# Nanobody variants against the regulatory protein RecX

The nanobody covered a largely helical surface of RecX from Flavobacteriales, where aromatic and methionine side chains lay among polar and charged ones. All structures and binding effects described here were computed, and however reasonable they look, none was measured.

Target sequence: MKKNTLSYDEIKSKAQSYCAYQERCHMEVENKLRSYSTSKEEIDNIIYELIKNNYLNETRFAQAFSRGKFKFKNWGKMRIKMELEKRKVSKKNIELGMNEINEEDYKKKLDELFQKCINKFQKYDKQQMKKKIFDYLNYRGWEYDKIFNKLNEL

Starting nanobody: EVQLLESGGGEVQPGGSLRLSCAASGFTVSGSLLSWYRQAPGKQREWVSTIDEKDNKYYAESVKGRFTISRDNAKNTLYLQMSSLRAEDTAVYYCARISPSGRGRFGSFMNLVWGQGTLVTVKP

Predicted starting complex, target first:
Amino acid sequence: MKKNTLSYDEIKSKAQSYCAYQERCHMEVENKLRSYSTSKEEIDNIIYELIKNNYLNETRFAQAFSRGKFKFKNWGKMRIKMELEKRKVSKKNIELGMNEINEEDYKKKLDELFQKCINKFQKYDKQQMKKKIFDYLNYRGWEYDKIFNKLNEL
Amino acid sequence: EVQLLESGGGEVQPGGSLRLSCAASGFTVSGSLLSWYRQAPGKQREWVSTIDEKDNKYYAESVKGRFTISRDNAKNTLYLQMSSLRAEDTAVYYCARISPSGRGRFGSFMNLVWGQGTLVTVKP
């Protein structure tokens, strides 16, 4: 049941809709096209046309990804960078994406998360509270110096 | 069995310098997440500096620009070069290994193995 019955034009139309729904990276589109059993040559041609016609733009993807993960998932820059690298986003586009997070907003969010963690873990003794705060922030990819300097305030 | 042994502490005048050493056994210093902490009399132990798996170096605000963390992989030893020392730097200094208990960089939990410590006294 791996046989693709869709025409090239049907597959291309589906890829256009996929990119129109939200920003995509090249790897996501390639994987979607593989799910239709699309040939390597057809995949390359469809991706070229999506880029040419501005359905697909890796810079826009990196920027939207960085803004969204920072705003809604509370991720720090270390995790955003690593997840963009996993998606084969270029070094240049990763830099452009993370530049969407201004330094003042970044500092403010860390302060808010730290305060949230203090409130959440206040019933633990101080050693355990520090460990839980570290785990919470490190999982989200906040930088070691930022985490440890906050922990020193306790 | 993981062991850490600090040395190099002593008395020093304000503005002076010291280099602390932490000899490691039971693991390789190369690629490890290693830290220095300190504890002044009557105070809680506080973080001073970290060197991560990729040799990135991190410092507490109170020591930035004055202290330098480094490691010597051939000697399996962690160092803390301290300069421009102040009375408030007086403490027992500990090296520590932060050992992840989860998968990958972002799956780790804070598990610390400590050394015995070395005393640094900066005269008032």

Numbering is sequential along each chain and follows no antibody scheme. Every mutation was in the binder, and each trial was built on and compared with the current lead, initially the starting design.

## Trial 1: Tyr59Arg and Ile98Arg

Tyr59Arg with Ile98Arg was expected to give a much weaker binder, and no reliable pose emerged. Tyr59 in CDR2 had only grazed the target, while Ile98 in CDR3 had packed against target Phe148. A charge beside that ring may have been costly, though neither mutation was isolated.

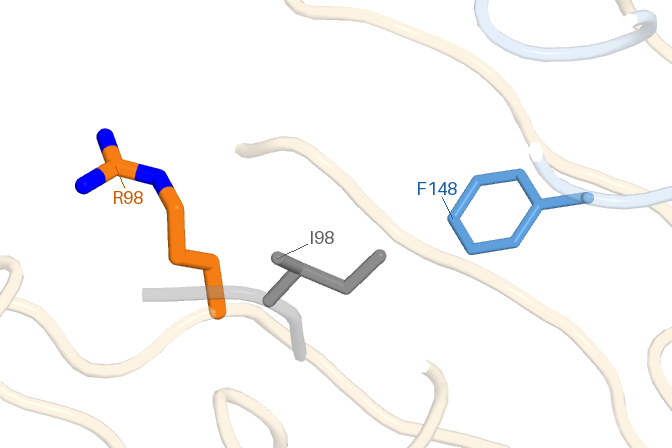
Ile98Arg overlaid on the earlier pose near target Phe148, with the old side chain gray, the new one orange and the target blue. Each close-up shows one of several predicted models, with close polar atoms joined by dashes; the text goes by what most predictions agree on, which may be fewer bonds.

## Trial 2: Glu53Asp and Ser108Met

The variant carrying Glu53Asp and Ser108Met was expected to be a far weaker binder. It could not be placed confidently. Glu53 (CDR2) had merely brushed target Tyr144, and Ser108 (CDR3) target Asp135, so these contacts did not explain the loss.

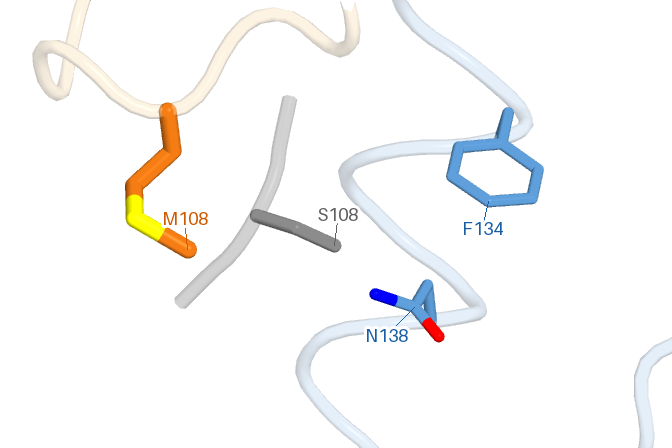
Ser108Met on the earlier pose, with target Phe134 and Asn138.

## Trial 3: Arg105Val and Phe106Ser

A much weaker binder was expected from Arg105Val and Phe106Ser in CDR3. Arg105 had hydrogen-bonded to target Asn138 and Tyr144, and Phe106 had nestled against target Met78, Arg79, Met82, Tyr139 and Gly141. The new pose was uncertain, but such short side chains probably could not replace those interactions.

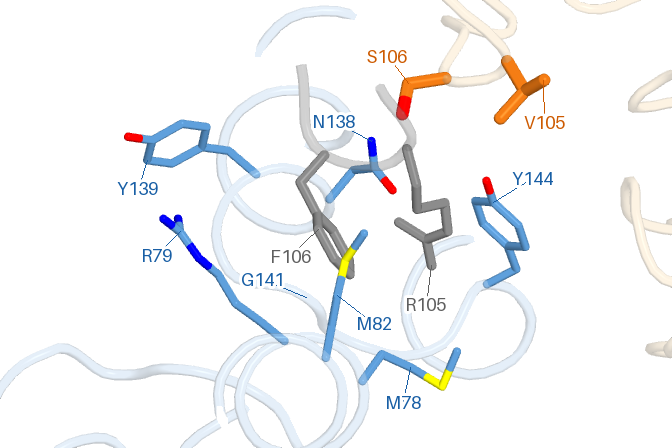
Arg105Val and Phe106Ser on the earlier pose, with target Met78, Met82, Asn138 and Tyr144.

## Trial 4: Leu33Ile and Lys54Arg

With Leu33Ile and Lys54Arg, the design was expected to be a stronger binder and became the current lead. Packing on target Tyr144 loosened at position 33 (CDR1), while Arg54 (CDR2) grazed target Met82, where lysine had made no lasting contact. Binder Arg105 also gained packing on target Met78. Neither mutation could be credited alone.

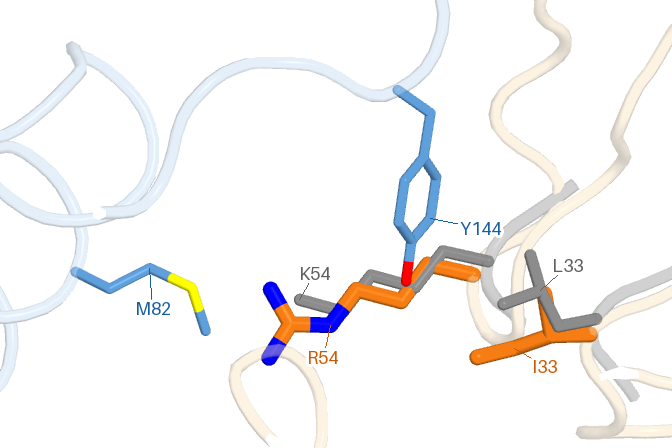
Leu33Ile and Lys54Arg with target Met82 and Tyr144.

## Trial 5: Pro100Leu

Pro100Leu was expected to make a stronger binder and was carried forward. This CDR3 proline had lacked a stable target contact, whereas leucine rested against target Phe134. The longer hydrophobic side chain probably helped cover that ring.

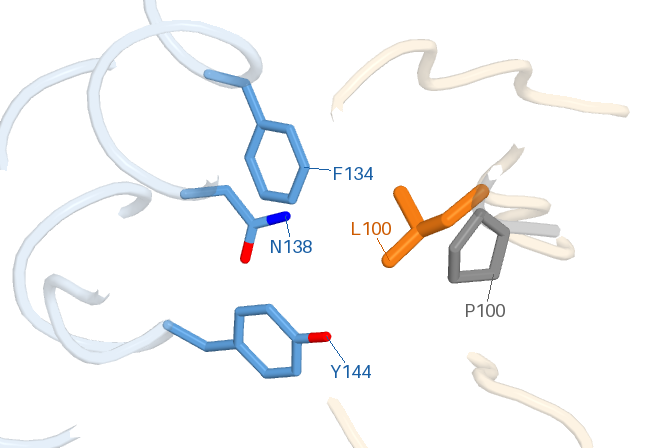
Pro100Leu with target Phe134, Asn138 and Tyr144.

## Trial 6: Glu53Tyr and Phe106Val

Together, Glu53Tyr and Phe106Val were expected to yield a far weaker binder, with no dependable pose. Glu53 had been peripheral, so the likelier cause was that valine could not span the target patch around Met78 and Tyr139.

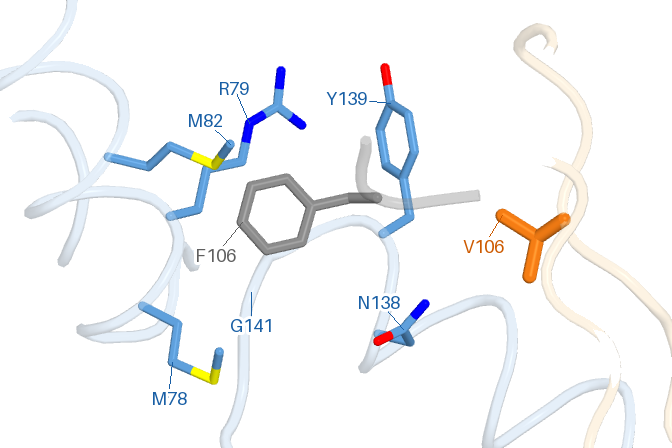
Phe106Val on the earlier pose, with target Met78, Met82 and Tyr139.

## Trial 7: Phe109Glu and Met110Phe

The CDR3 pair Phe109Glu and Met110Phe was expected to produce a weaker binder. Position 109 still grazed target Asp135. Phe110 kept methionine's packing on target Lys131 and Phe134 and its backbone hydrogen bond to Asp135, and also reached target Phe148. The contacts left the decline unexplained.

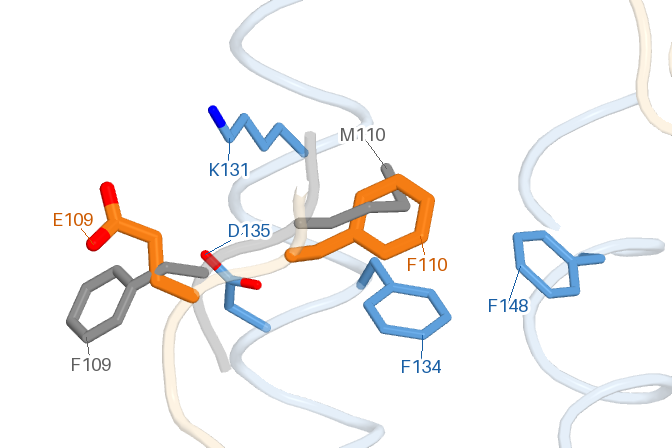
Phe109Glu and Met110Phe with target Lys131, Phe134, Asp135 and Phe148.

## Trial 8: Asp52Asn

Asp52Asn alone was expected to make a much weaker binder. Asp52 in CDR2 had lain against target Tyr144, and the variant had no reliable pose. Asparagine is nearly the same size, which suggested that the carboxylate's charge or hydrogen-bonding pattern mattered.

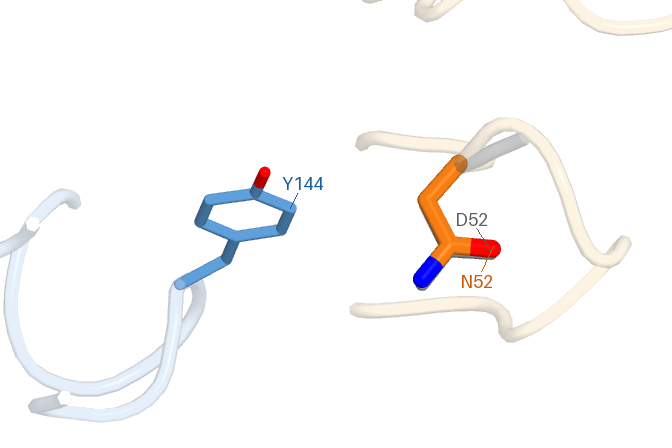
Asp52Asn on the earlier pose, with target Tyr144.

## Trial 9: Phe106Tyr and Met110Trp

After Phe106Tyr and Met110Trp, the nanobody was expected to be a far weaker binder, and its placement was unresolved. Both original side chains had already packed on the target, so an added hydroxyl or a bulky indole may have crowded the interface.

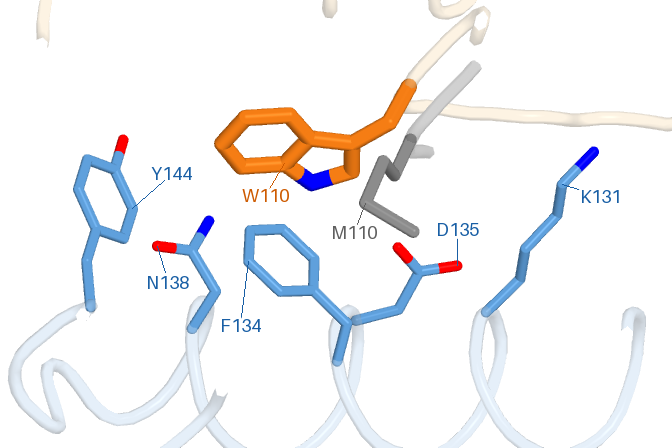
Met110Trp on the earlier pose, with target Lys131, Phe134 and Asp135.

## Trial 10: Glu53Tyr and Gly107Tyr

A weaker binder was expected from Glu53Tyr with Gly107Tyr. Position 53 lost its faint contact with target Tyr144. In CDR3, Tyr107 traded glycine's backbone hydrogen bond to target Asn138 for packing on target Tyr139, and binder Phe106 came off target Met78. The added side chain may have shifted the loop.

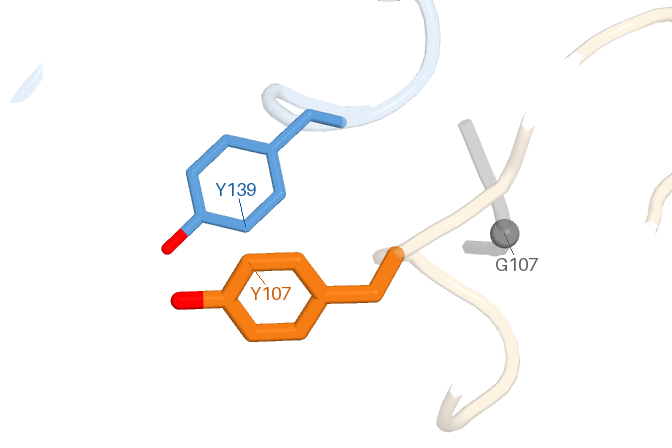
Gly107Tyr with target Tyr139.

## Trial 11: Thr50Asp and Ser108Asn

Thr50Asp plus Ser108Asn was expected to give a much weaker binder, for which no pose was convincing. Thr50 (CDR2) had lightly touched target Phe148, and Ser108 target Asp135. A charge near the ring may have hurt, but such slight contacts offered little evidence.

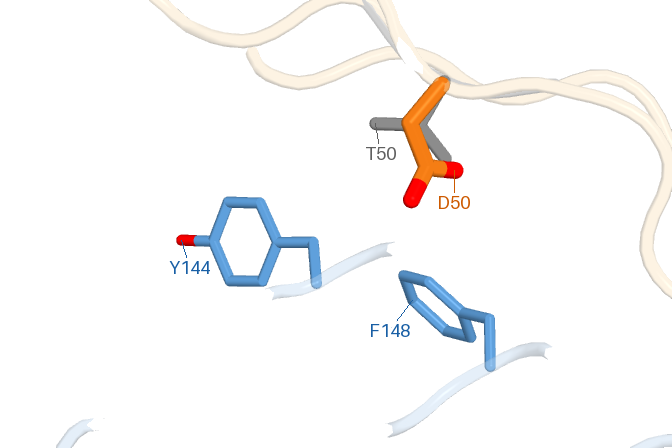
Thr50Asp on the earlier pose, with target Tyr144 and Phe148.

## Trial 12: Phe106Asn and Met110Val

The design with Phe106Asn and Met110Val was expected to be a far weaker binder. It lacked a trustworthy pose. Polar asparagine probably suited target Met78 and Met82 poorly, and valine may have fallen short of target Lys131 and Phe134.

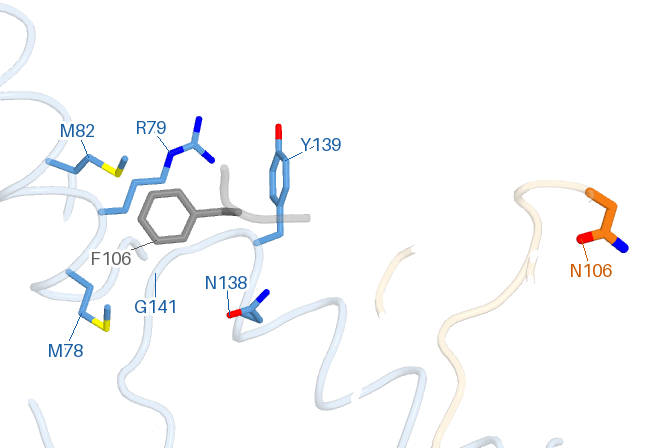
Phe106Asn on the earlier pose, with target Met78, Met82 and Tyr139.

## Trial 13: Ile98Leu and Arg103Gly

Ile98Leu and Arg103Gly were expected to give a stronger binder, and both entered the current lead. Position 98 moved its packing from target Phe148 to Phe134, joining binder Leu100. Position 103 in CDR3 had no persistent target contact before or after. Either better packing or a freer loop could have contributed.

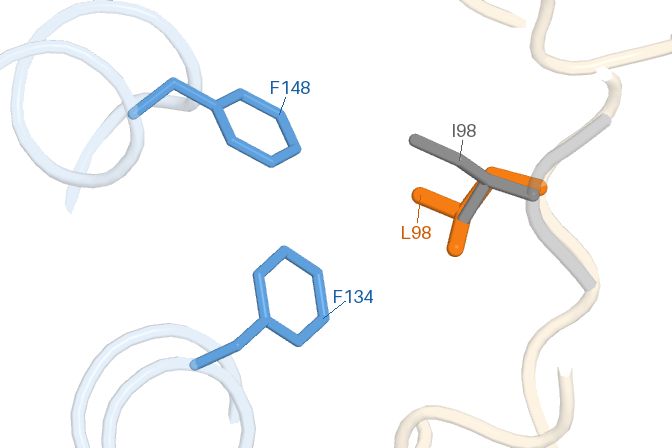
Ile98Leu with target Phe134 and Phe148.

## Trial 14: Arg105Leu and Phe109Glu

For Arg105Leu with Phe109Glu, the expectation was a much weaker binder, without a reliable pose. In the current lead, Arg105 hydrogen-bonded to target Asn138 and the backbone of target Trp142, which leucine's side chain cannot do. Phe109 by now packed on target Lys131 and Phe134, so both mutations probably removed useful contacts.

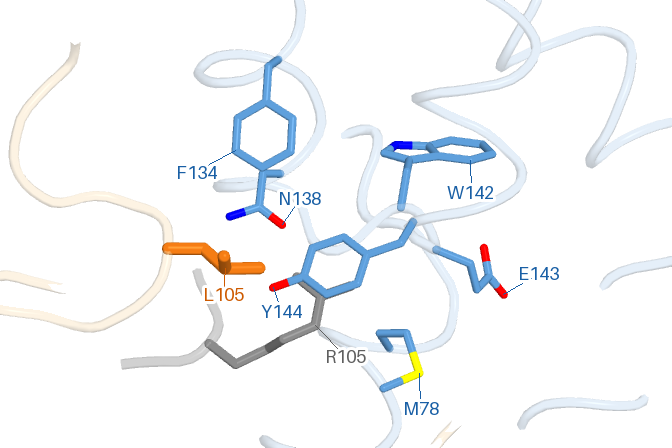
Arg105Leu on the earlier pose, with target Asn138, Trp142 and Tyr144.

## Trial 15: Arg105Tyr and Ser108Lys

Combining Arg105Tyr and Ser108Lys was expected to make a far weaker binder. Tyr105 kept none of arginine's contacts, Lys108 only skimmed target Asp135 as serine had, and binder Glu61 lost its backbone hydrogen bond to target Asn149.

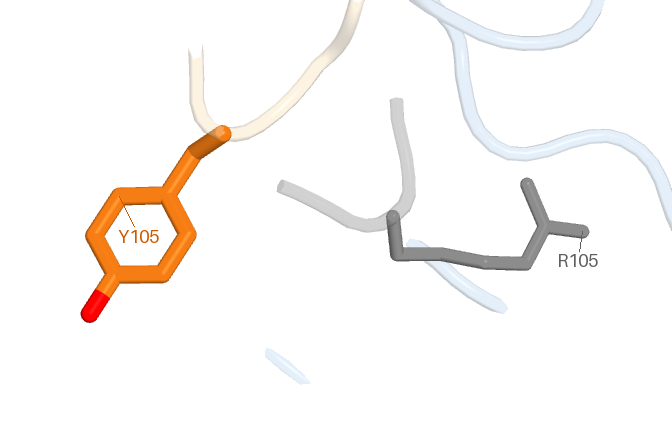
Arg105Tyr, with the old binder overlaid on the new pose.

## Trial 16: Arg105Tyr

On its own, Arg105Tyr was expected to yield a weaker binder. The ring lay against target Met78 and Met82, and binder Gln44 gained packing on target Lys126, but this apparently did not repay arginine's lost hydrogen bonds. The milder decline suggested that Ser108Lys had added to the previous loss.

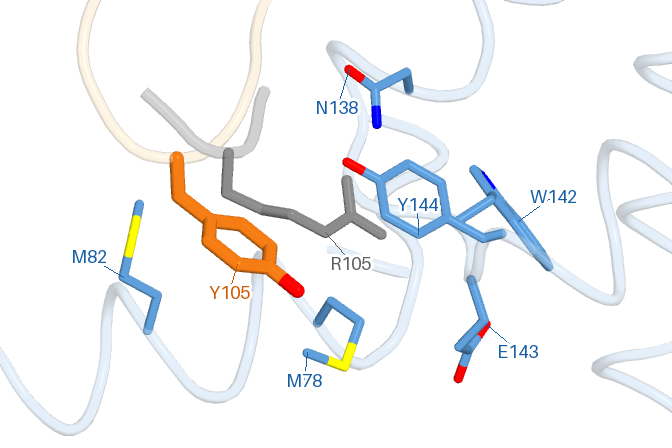
Arg105Tyr with target Met78, Met82, Asn138 and Trp142.

## Trial 17: Tyr59Phe

The Tyr59Phe variant was expected to be about as strong a binder as the current lead and was not adopted. Both rings just brushed target Asp145 and Asn149, so the hydroxyl seemed dispensable.

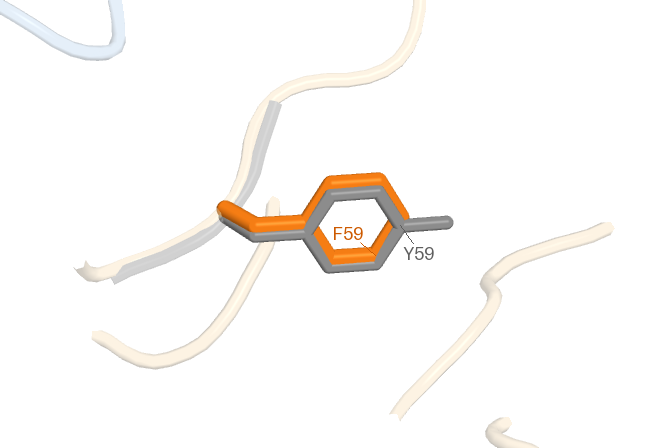
Tyr59Phe in close-up.

## Trial 18: Ile33Phe and Arg105Trp

Ile33Phe with Arg105Trp was expected to produce a weaker binder. Phe33 kept packing on target Tyr144 and added Phe148, but binder Asp52 lost its packing on that tyrosine. Trp105 settled on target Met78 and Met82 without arginine's hydrogen bonds, probably another poor exchange.

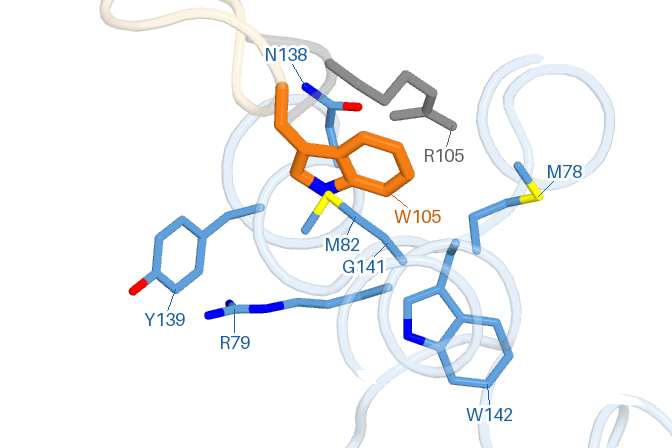
Arg105Trp with target Met78, Met82, Asn138 and Trp142.

## Leu33Ile, Lys54Arg, Ile98Leu, Pro100Leu and Arg103Gly combined

The best design came from trial 13 and was expected to be a much stronger binder than the start, with a confidently modelled interface.

Final nanobody: EVQLLESGGGEVQPGGSLRLSCAASGFTVSGSILSWYRQAPGKQREWVSTIDERDNKYYAESVKGRFTISRDNAKNTLYLQMSSLRAEDTAVYYCARLSLSGGGRFGSFMNLVWGQGTLVTVKP

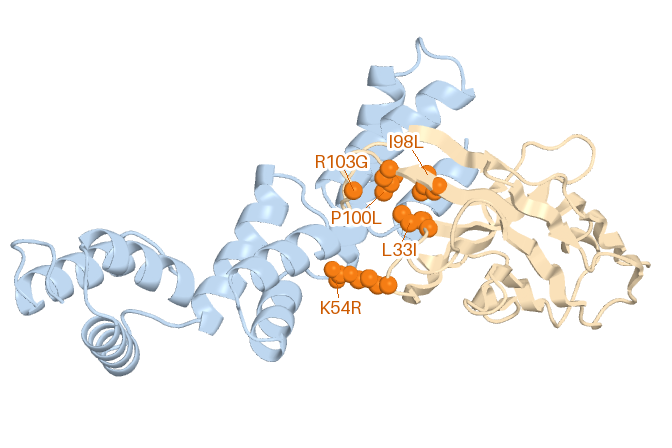
The whole final complex, with the target pale blue, the binder pale orange and side chains that differ from the start as orange spheres.

## What this RecX surface wanted from a binder

The predictions favored a CDR3 that combined hydrogen bonding with hydrophobic packing. Arginine at 105 bonded to target Asn138 and Trp142, phenylalanine at 106 covered the patch around target Met78, Met82 and Tyr139, and glycine at 107 made a backbone bond to target Asn138. Leucines at 98 and 100 and phenylalanine at 109 gathered around target Phe134, although only the benefit of Leu100 was isolated.

Outside CDR3, the favored design set Ile33, Asp52 and Tyr58 against target Tyr144. Framework Trp47 covered target Asp145 and Phe148, and framework Glu61 bonded to target Asn149.

The predictions argued against asparagine at 52 and against trading the hydrogen bonds of Arg105 for aromatic packing. On the less certain evidence of paired mutations, they also disfavored replacing Phe106 or Met110, enlarging Gly107 or Ser108, and putting charges at binder positions 50, 98 or 109, near the target's aromatic rings.